User: How does an antibody grip a helical surface where greasy side chains lie among charged ones? My target is ribonuclease P protein component 4 from Methanosphaera stadtmanae.

Target: MSRRKRPNWINTIALERMQILFEQAEKEFSKHPERSDRYVKLTRNISTKYNIPLPNYWRGRFCKNCNKFLKPGSNLRVRLSNNTISRKCLECGDLKKVPYTKKN

Starting antibody Fv: VH: QVQLVQSGAEVKKPGSSVKVSCKASGGTFSYGLLSWVRQAPGQGLEYLGYITPILGKANYNEKFKGRVTITADKSTSTAYMELSSLRSEDTAVYYCARPSTSDIYQGPSFDVWGQGTMVTVSS VL: DVVMTQSPLSLPVTLGQPASISCRSSQSLVNEDGDNALNWFQQRPGQSPRRLIYKGSNRDSGVPDRFSGSGSGTDFTLKISRVEAEDVGVYYCMQTAGDSPTFGQGTKLEIK

Co-folded model of the target and the binder:
């Protein structure tokens, strides 16, 4: 098995690049949402190519169905009902429900 | 084009510390490792460590761990290298360098270099 | 650490003649991408280093085509097809396959 120890800087560079892309996606969304969507694609490609999990701040900030950048209150609708958080992508209609049990 | 501009030459006594700055200017600020390399007079190149300026995460050549500190101030696009407990053999030109390529597997493949900072340690 | 060994360390050359510099690593420089993590640098007198070659054989922008890199794995060569006066300086190979980049000792190119 070709399990060579990975140089320490691969993870570090990839995580920094993902943070830059997130900050740009946030910054560009209101005027140039298509650029924000491109930054989602770039971020996911880095995660896949280098096998590095997305940082928590990216979670819930893009639609897994249509791959667009999501901003709550704009193109992402968040509702609380009973013990469930529902998250709806307003770009494609994709709906995800998450248990609401231990959030403070 | 991105340029790296370093602080001026320093003369230091043994046992003291030096802090060299490296400012990125011109063009779009690119991501990647900002690294420090030194060259003693008449000698080859020696790697000291790197920092990711946005994350502020540093990594050091084991030879210098405990004596070198690398930091960055992203608001001014400036990185710093501080070397403590200076000895005469630390006399060298200190360079900052960074990659301009997006290829993560190539890592610290330095194609942009600062002009160098001469640090002289004399007793 | 990966040890980089250059030869020769001193290289006097007649203007217009070819020059060849060897670089050998203590372990393979092939990275996860299948590329060689090997760079060549030129340092002219009084100047900062300048990268000439990356990935073992790719010339950087603005580098004359008389410079070429070859080799793979552990054995690499930098060639200058016709040495010019401006080529005087020290040449270094550097690896980025391990946790710390390491340089060869340098090859000083001089005009006879």
């Amino acid at each position: 098995m070709s399990r060579r120890k990975r140089p320490n800087w691969i993870n570090t560079i990839a995580l920094e690049r993902m943070q830059i892309l997130f900050e740009q996606a946030e910054k560009e969304f209101s005027k140039h949402p298509e650029r924000s969507d491109r930054y989602v694609k770039l971020t996911r490609n880095i995660s896949t190519k280098y096998n590095i999990p997305l940082p928590n701040y990216w979670r819930g900030r893009f639609c897994k169905n249509c791959n667009k950048f999501l901003k709550p209150g704009s193109n992402l609708r968040v509702r609380l009902s009973n013990n469930t958080i529902s998250r709806k992508c307003l770009e494609c209609g994709d709906l995800k429900k998450v248990p609401y049990t231990k959030k403070n | 084009q991105v340029q790296l501009v370093q602080s001026g030459a320093e003369v230091k006594k043994p046992g003291s510390s030096v802090k060299v700055s490296c400012k990125a200017s011109g063009g779009t600020f690119s991501y990647g490792l900002l690294s420090w390399v030194r060259q003693a007079p008449g000698q080859g190149l020696e790697y000291l460590g790197y920092i990711t300026p946005i994350l502020g995460k540093a990594n050091y050549n084991e030879k210098f761990k405990g004596r070198v500190t690398i930091t960055a101030d992203k608001s001014t696009s400036t990185a710093y290298m501080e070397l403590s407990s200076l000895r005469s053999e630390d006399t060298a030109v200190y360079y900052c360098a960074r990659p301009s390529t997006s290829d993560i597997y190539q890592g610290p493949s330095f194609d942009v270099w600062g002009q160098g900072t001469m640090v002289t340690v004399s007793s | 650490d990966v040890v980089m060994t250059q030869s020769p360390l001193s290289l006097p050359v007649t203007l217009g003649q070819p020059a060849s510099i060897s670089c050998r690593s203590s372990q393979s420089l092939v990275n996860e991408d299948g590329d060689n993590a090997l760079n060549w640098f030129q340092q002219r007198p009084g100047q900062s280093p300048r990268r000439l070659i990356y990935k073992g054989s790719n010339r950087d922008s603005g580098v004359p085509d008389r410079f070429s890199g070859s080799g793979s794995g552990t054995d690499f060569t930098l060639k200058i097809s016709r040495v010019e006066a401006e080529d005087v300086g020290v040449y270094y190979c550097m690896q980025t396959a391990g946790d710390s980049p390491t340089f060869g000792q340098g090859t000083k190119l001089e005009i006879k």

Reply: It has to cover nonpolar surface without burying unpaired charges. The structures and binding changes here are computed rather than measured. Numbering is sequential along each chain; antibody residues are marked heavy or light, and unmarked ones are the target's.

User: Heavy S102 makes a backbone hydrogen bond with R17, and heavy I104 touches I10, I13, A14, R17 and Y50. Is my colleague right that heavy S102Q with I104E weakens binding?

Reply: Yes, predicted binding is weaker. The glutamine has no steady partner, and the glutamate only grazes R17. A charge probably suits that largely nonpolar patch poorly, though neither edit is isolated.

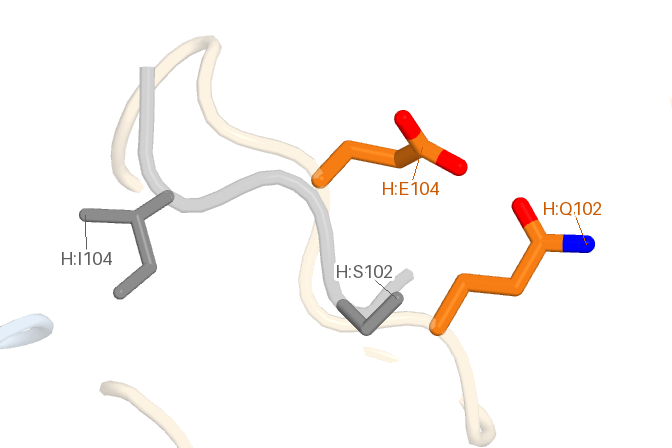
Heavy I104E and S102Q, with old side chains gray and new ones orange; target residues, otherwise blue, are too distant to draw. Throughout, dashed lines are the polar contacts of just the one model drawn; the text goes by what most predictions agree on, which may be fewer bonds.

User: Heavy Y31 and S102 contact R17, while heavy L34 and light N58 lack steady contacts. Do heavy Y31H, L34Y and S102E with light N58S affect binding at all?

Reply: Yes, they are predicted to weaken it greatly. No reliable pose emerges, so contacts cannot explain why.

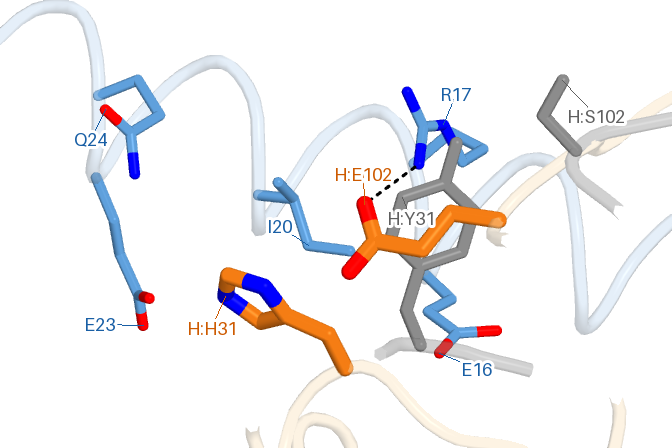
Heavy Y31H and S102E with target E16, R17, I20, E23 and Q24.

User: Heavy T52 rests against T12 and E16, and light D99 hydrogen-bonds to the N8 backbone. Would one anticipate poorer binding from heavy T52Y with light D99A?

Reply: Yes, far weaker binding is expected, and the placement is uncertain. Crowding by tyrosine or the missing hydrogen bond could be responsible.

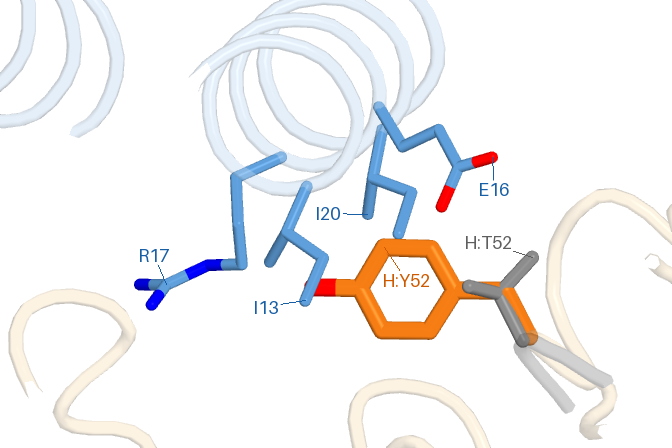
Heavy T52Y with target I13, E16, R17 and I20.

User: Heavy Y50 lies against W9. Classify heavy Y50M as affinity-enhancing, affinity-reducing or neutral.

Reply: Affinity-enhancing, by prediction, so this candidate becomes the parent sequence for further edits. Methionine keeps the W9 contact, while heavy T52 gains I13, heavy L55 gains T12 and heavy Y105 gains K49. A flexible side chain may let its neighbors settle closer.

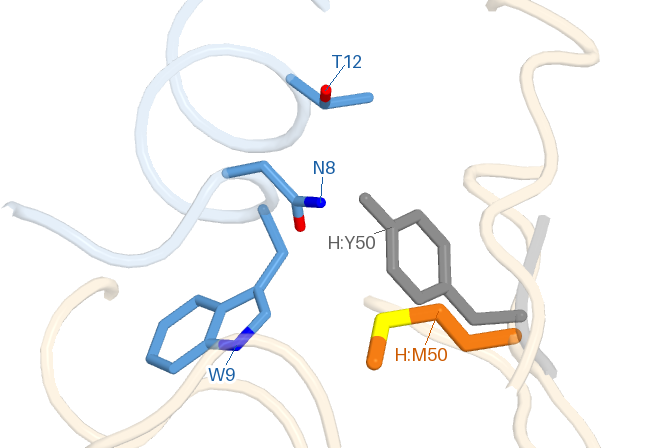
Heavy Y50M with target N8, W9 and T12.

User: Heavy T52 now touches T12, I13 and E16, and heavy P108 touches W9. My colleague expects heavy T52S with P108L to bind worse than the parent sequence. Is that so?

Reply: No, predicted binding is comparable, and neither edit is kept. Leucine still meets W9, while serine only brushes T12 and E16. Gains and losses nearby may cancel.

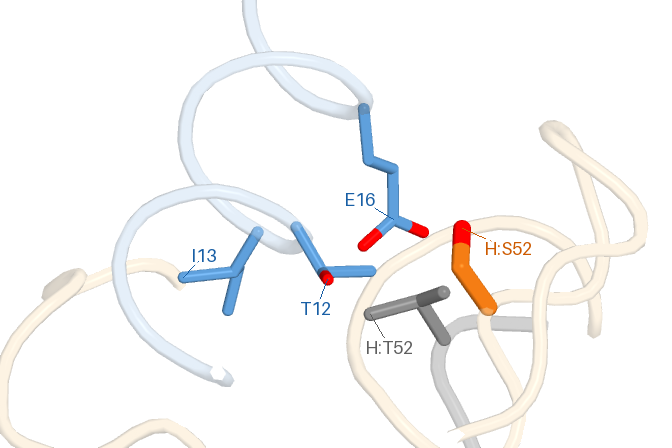
Heavy T52S with target T12, I13 and E16.

User: Heavy L33 contacts I13, and heavy P108 contacts W9. Does heavy L33A with P108L change anything?

Reply: Yes, it strengthens modelled binding, and both edits carry forward. Each position keeps its partner, and T12 gains contact with heavy M50 and a hydrogen bond from heavy N59. Redistributing bulk may improve the fit, but neither edit earns the credit alone.

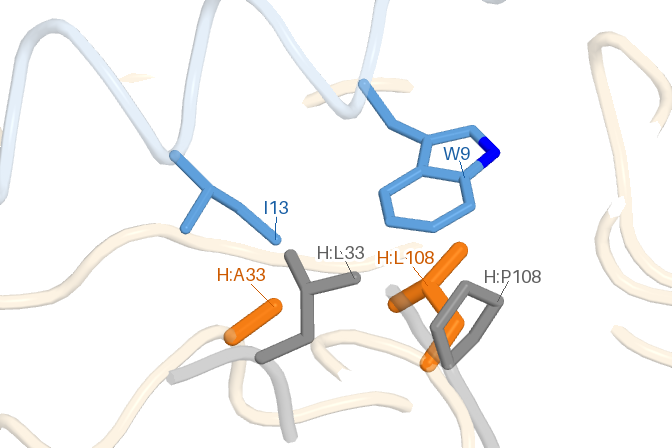
Heavy L33A and P108L with target W9 and I13.

User: Heavy Y31 now has no steady contact. Should I expect weaker binding from heavy Y31H?

Reply: No, comparable binding is expected, and the parent sequence stays. Histidine also finds no steady partner, which probably explains the tolerance.

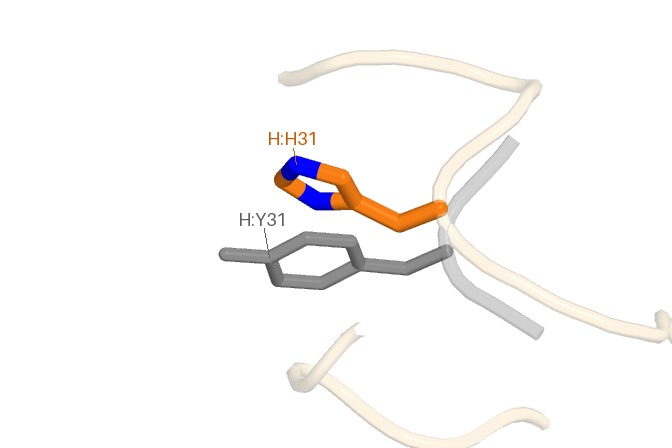
Heavy Y31H, with no target residue near enough to draw.

User: Light N31 and S100 also lack steady contacts. How would you classify light N31D with S100H?

Reply: As affinity-reducing in the predictions. Aspartate skims R3 and R4, and histidine skims W9. The antibody shifts, and heavy M50 and K57 lose T12, perhaps costing more than the new contacts repay.

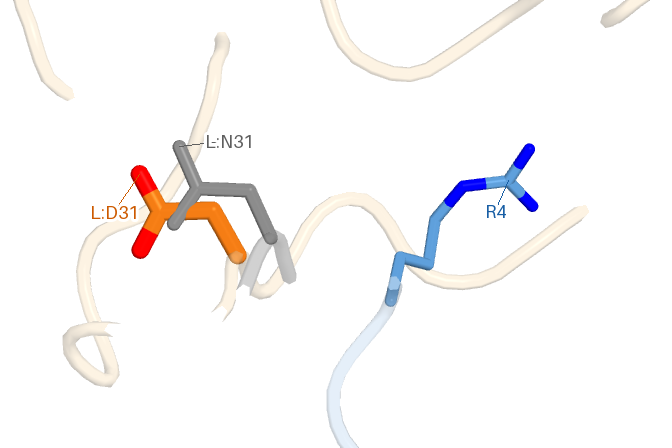
Light N31D with target R4.

User: Heavy G32 grazes I13, E16 and R17, heavy K57 touches T12, and heavy Y31 and light A37 have no steady partners. Do heavy Y31H, G32H and K57T with light A37S weaken binding, as my colleague suspects?

Reply: No, predicted binding is slightly stronger, and all four enter the parent sequence. Heavy H31 meets I20, heavy H32 brushes E16, heavy T57 keeps T12, and light S37 remains unengaged. Heavy I54 and L55 reach E23 and Q19 respectively, so longer coverage of the helix may help.

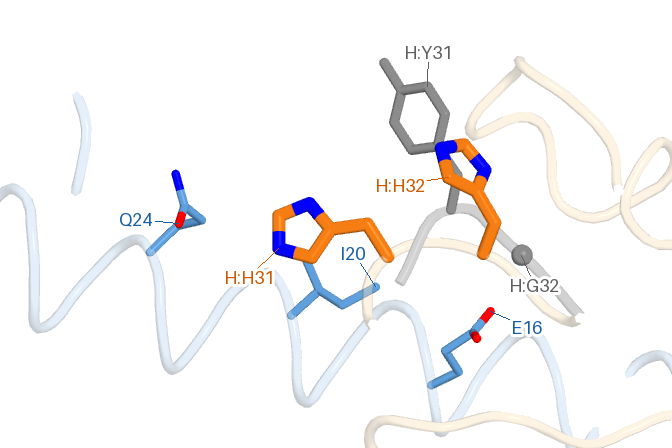
Heavy Y31H and G32H with target E16, I20 and Q24.

User: Heavy A33 has a backbone hydrogen bond with E16, and heavy L55 touches T12, L15, E16 and Q19. Light S28 grazes R4, and light D99 hydrogen-bonds to N8. Do heavy A33Y and L55V with light S28W and D99T matter?

Reply: Yes, they weaken computed binding. Tyrosine contacts I13, E16 and R17, but valine loses T12 and L15, threonine loses N8, and tryptophan finds no steady partner. Those losses plausibly outweigh the gains.

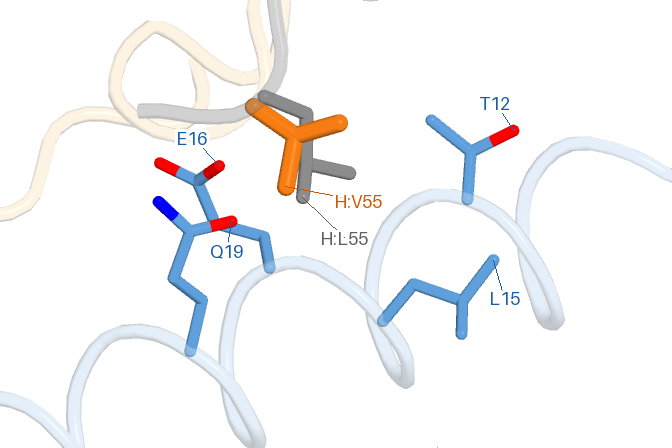
Heavy L55V with target T12, L15, E16 and Q19.

User: Light D33 forms a salt bridge with K49. Would one anticipate weaker binding from light D33E?

Reply: Yes, slightly weaker binding is predicted. Glutamate keeps the bridge and lies against K49, but light D99 loses its bond to the N8 backbone. The extra length may nudge neighboring loops.

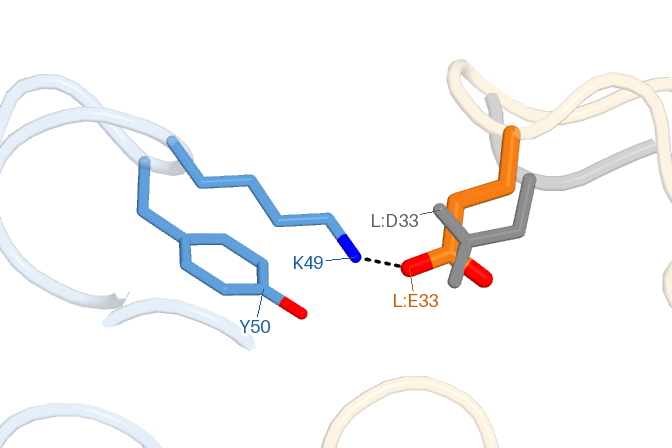
Light D33E with target K49 and Y50.

User: Heavy I104 sits among I10, I13, A14, R17, I46 and Y50. Is heavy I104L enhancing, reducing or neutral?

Reply: It slightly reduces predicted affinity. Leucine loses R17 and I46 while keeping the rest. Both side chains are nonpolar and equally large, so the branching probably matters.

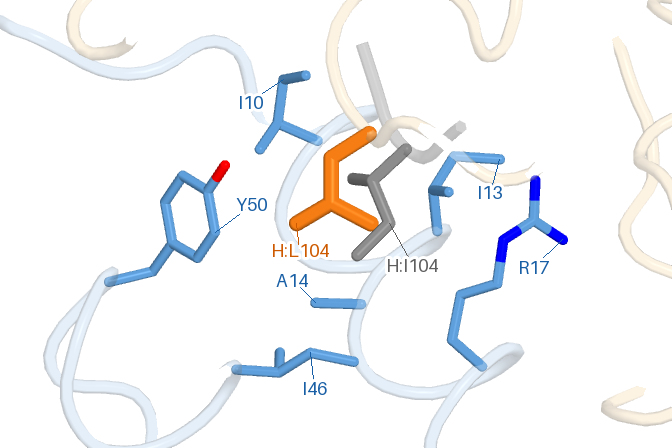
Heavy I104L with target I10, I13, A14, R17, I46 and Y50.

User: Heavy M50 touches T12 and I13, heavy S102 grazes R17, and heavy D103 and light S100 lack steady contacts. My colleague thinks heavy M50Y, S102E and D103G with light S100H impair binding. Do they?

Reply: No, modelled binding is comparable, and the parent sequence stands. Tyrosine meets W9 and T12, while the other three make little or no contact. New light-chain contacts with R4 may offset losses around T12, masking any cost of restoring tyrosine.

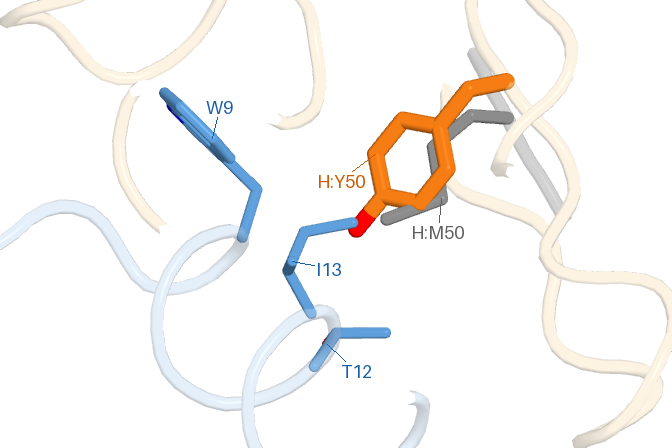
Heavy M50Y with target W9, T12 and I13.

User: Heavy H31 touches I20, and heavy Y105 touches I10 and Y50. Does heavy H31F with Y105F do anything to binding?

Reply: Yes, this candidate is predicted to bind more weakly. The pose shifts, heavy F31 has no steady contact, and heavy F105 moves to L42, N45 and I46. The polar groups on either original ring may help position the antibody.

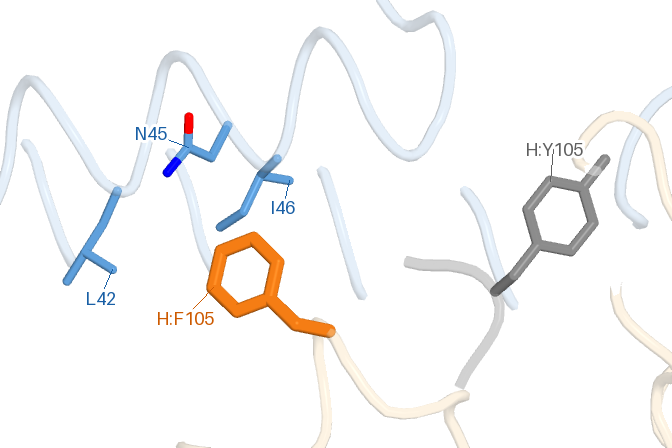
Heavy Y105F with target L42, N45 and I46.

User: Which candidate is best overall?

Reply: The one carrying heavy Y31H, G32H, L33A, Y50M, K57T and P108L with light A37S. Its predicted binding is far better than at the start, and its interface is confidently modelled.

Final sequence: VH: QVQLVQSGAEVKKPGSSVKVSCKASGGTFSHHALSWVRQAPGQGLEYLGMITPILGTANYNEKFKGRVTITADKSTSTAYMELSSLRSEDTAVYYCARPSTSDIYQGLSFDVWGQGTMVTVSS VL: DVVMTQSPLSLPVTLGQPASISCRSSQSLVNEDGDNSLNWFQQRPGQSPRRLIYKGSNRDSGVPDRFSGSGSGTDFTLKISRVEAEDVGVYYCMQTAGDSPTFGQGTKLEIK

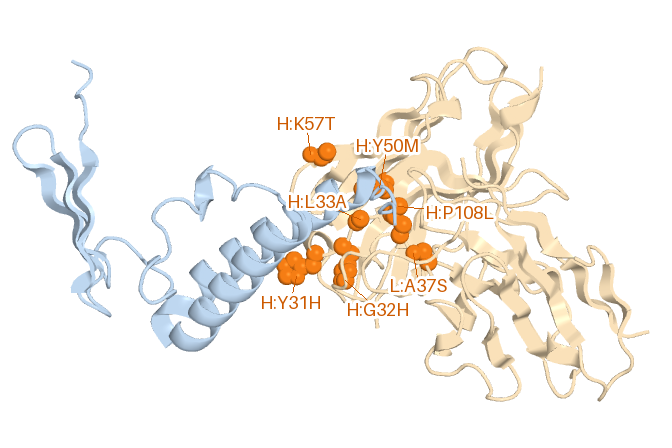
The final complex, with the target pale blue, the antibody pale orange and side chains that differ from the start as orange spheres.

User: What does this target want from a binder?

Reply: The predictions favor closely fitted nonpolar side chains along the helix from W9 to E23. These include isoleucine at heavy 104 against the patch around I10, I13 and I46, with heavy Y105 alongside, and heavy I54 and L55 around E16 and Q19. Near W9, T12 and I13, they favor flexible methionine at heavy 50, and small heavy A33 paired with heavy L108.

Polar partners complete the modelled interface: heavy N59 hydrogen-bonds to T12, light D99 to N8 and the light G98 backbone to W9, while acidic light E32 and D33 pair with R6 and K49.

Even the conservative heavy I104L and light D33E carry slight predicted costs. Charge at heavy 104, a bulky ring at heavy 52 and replacement of light D99 also look best avoided, though that evidence comes only from combined edits.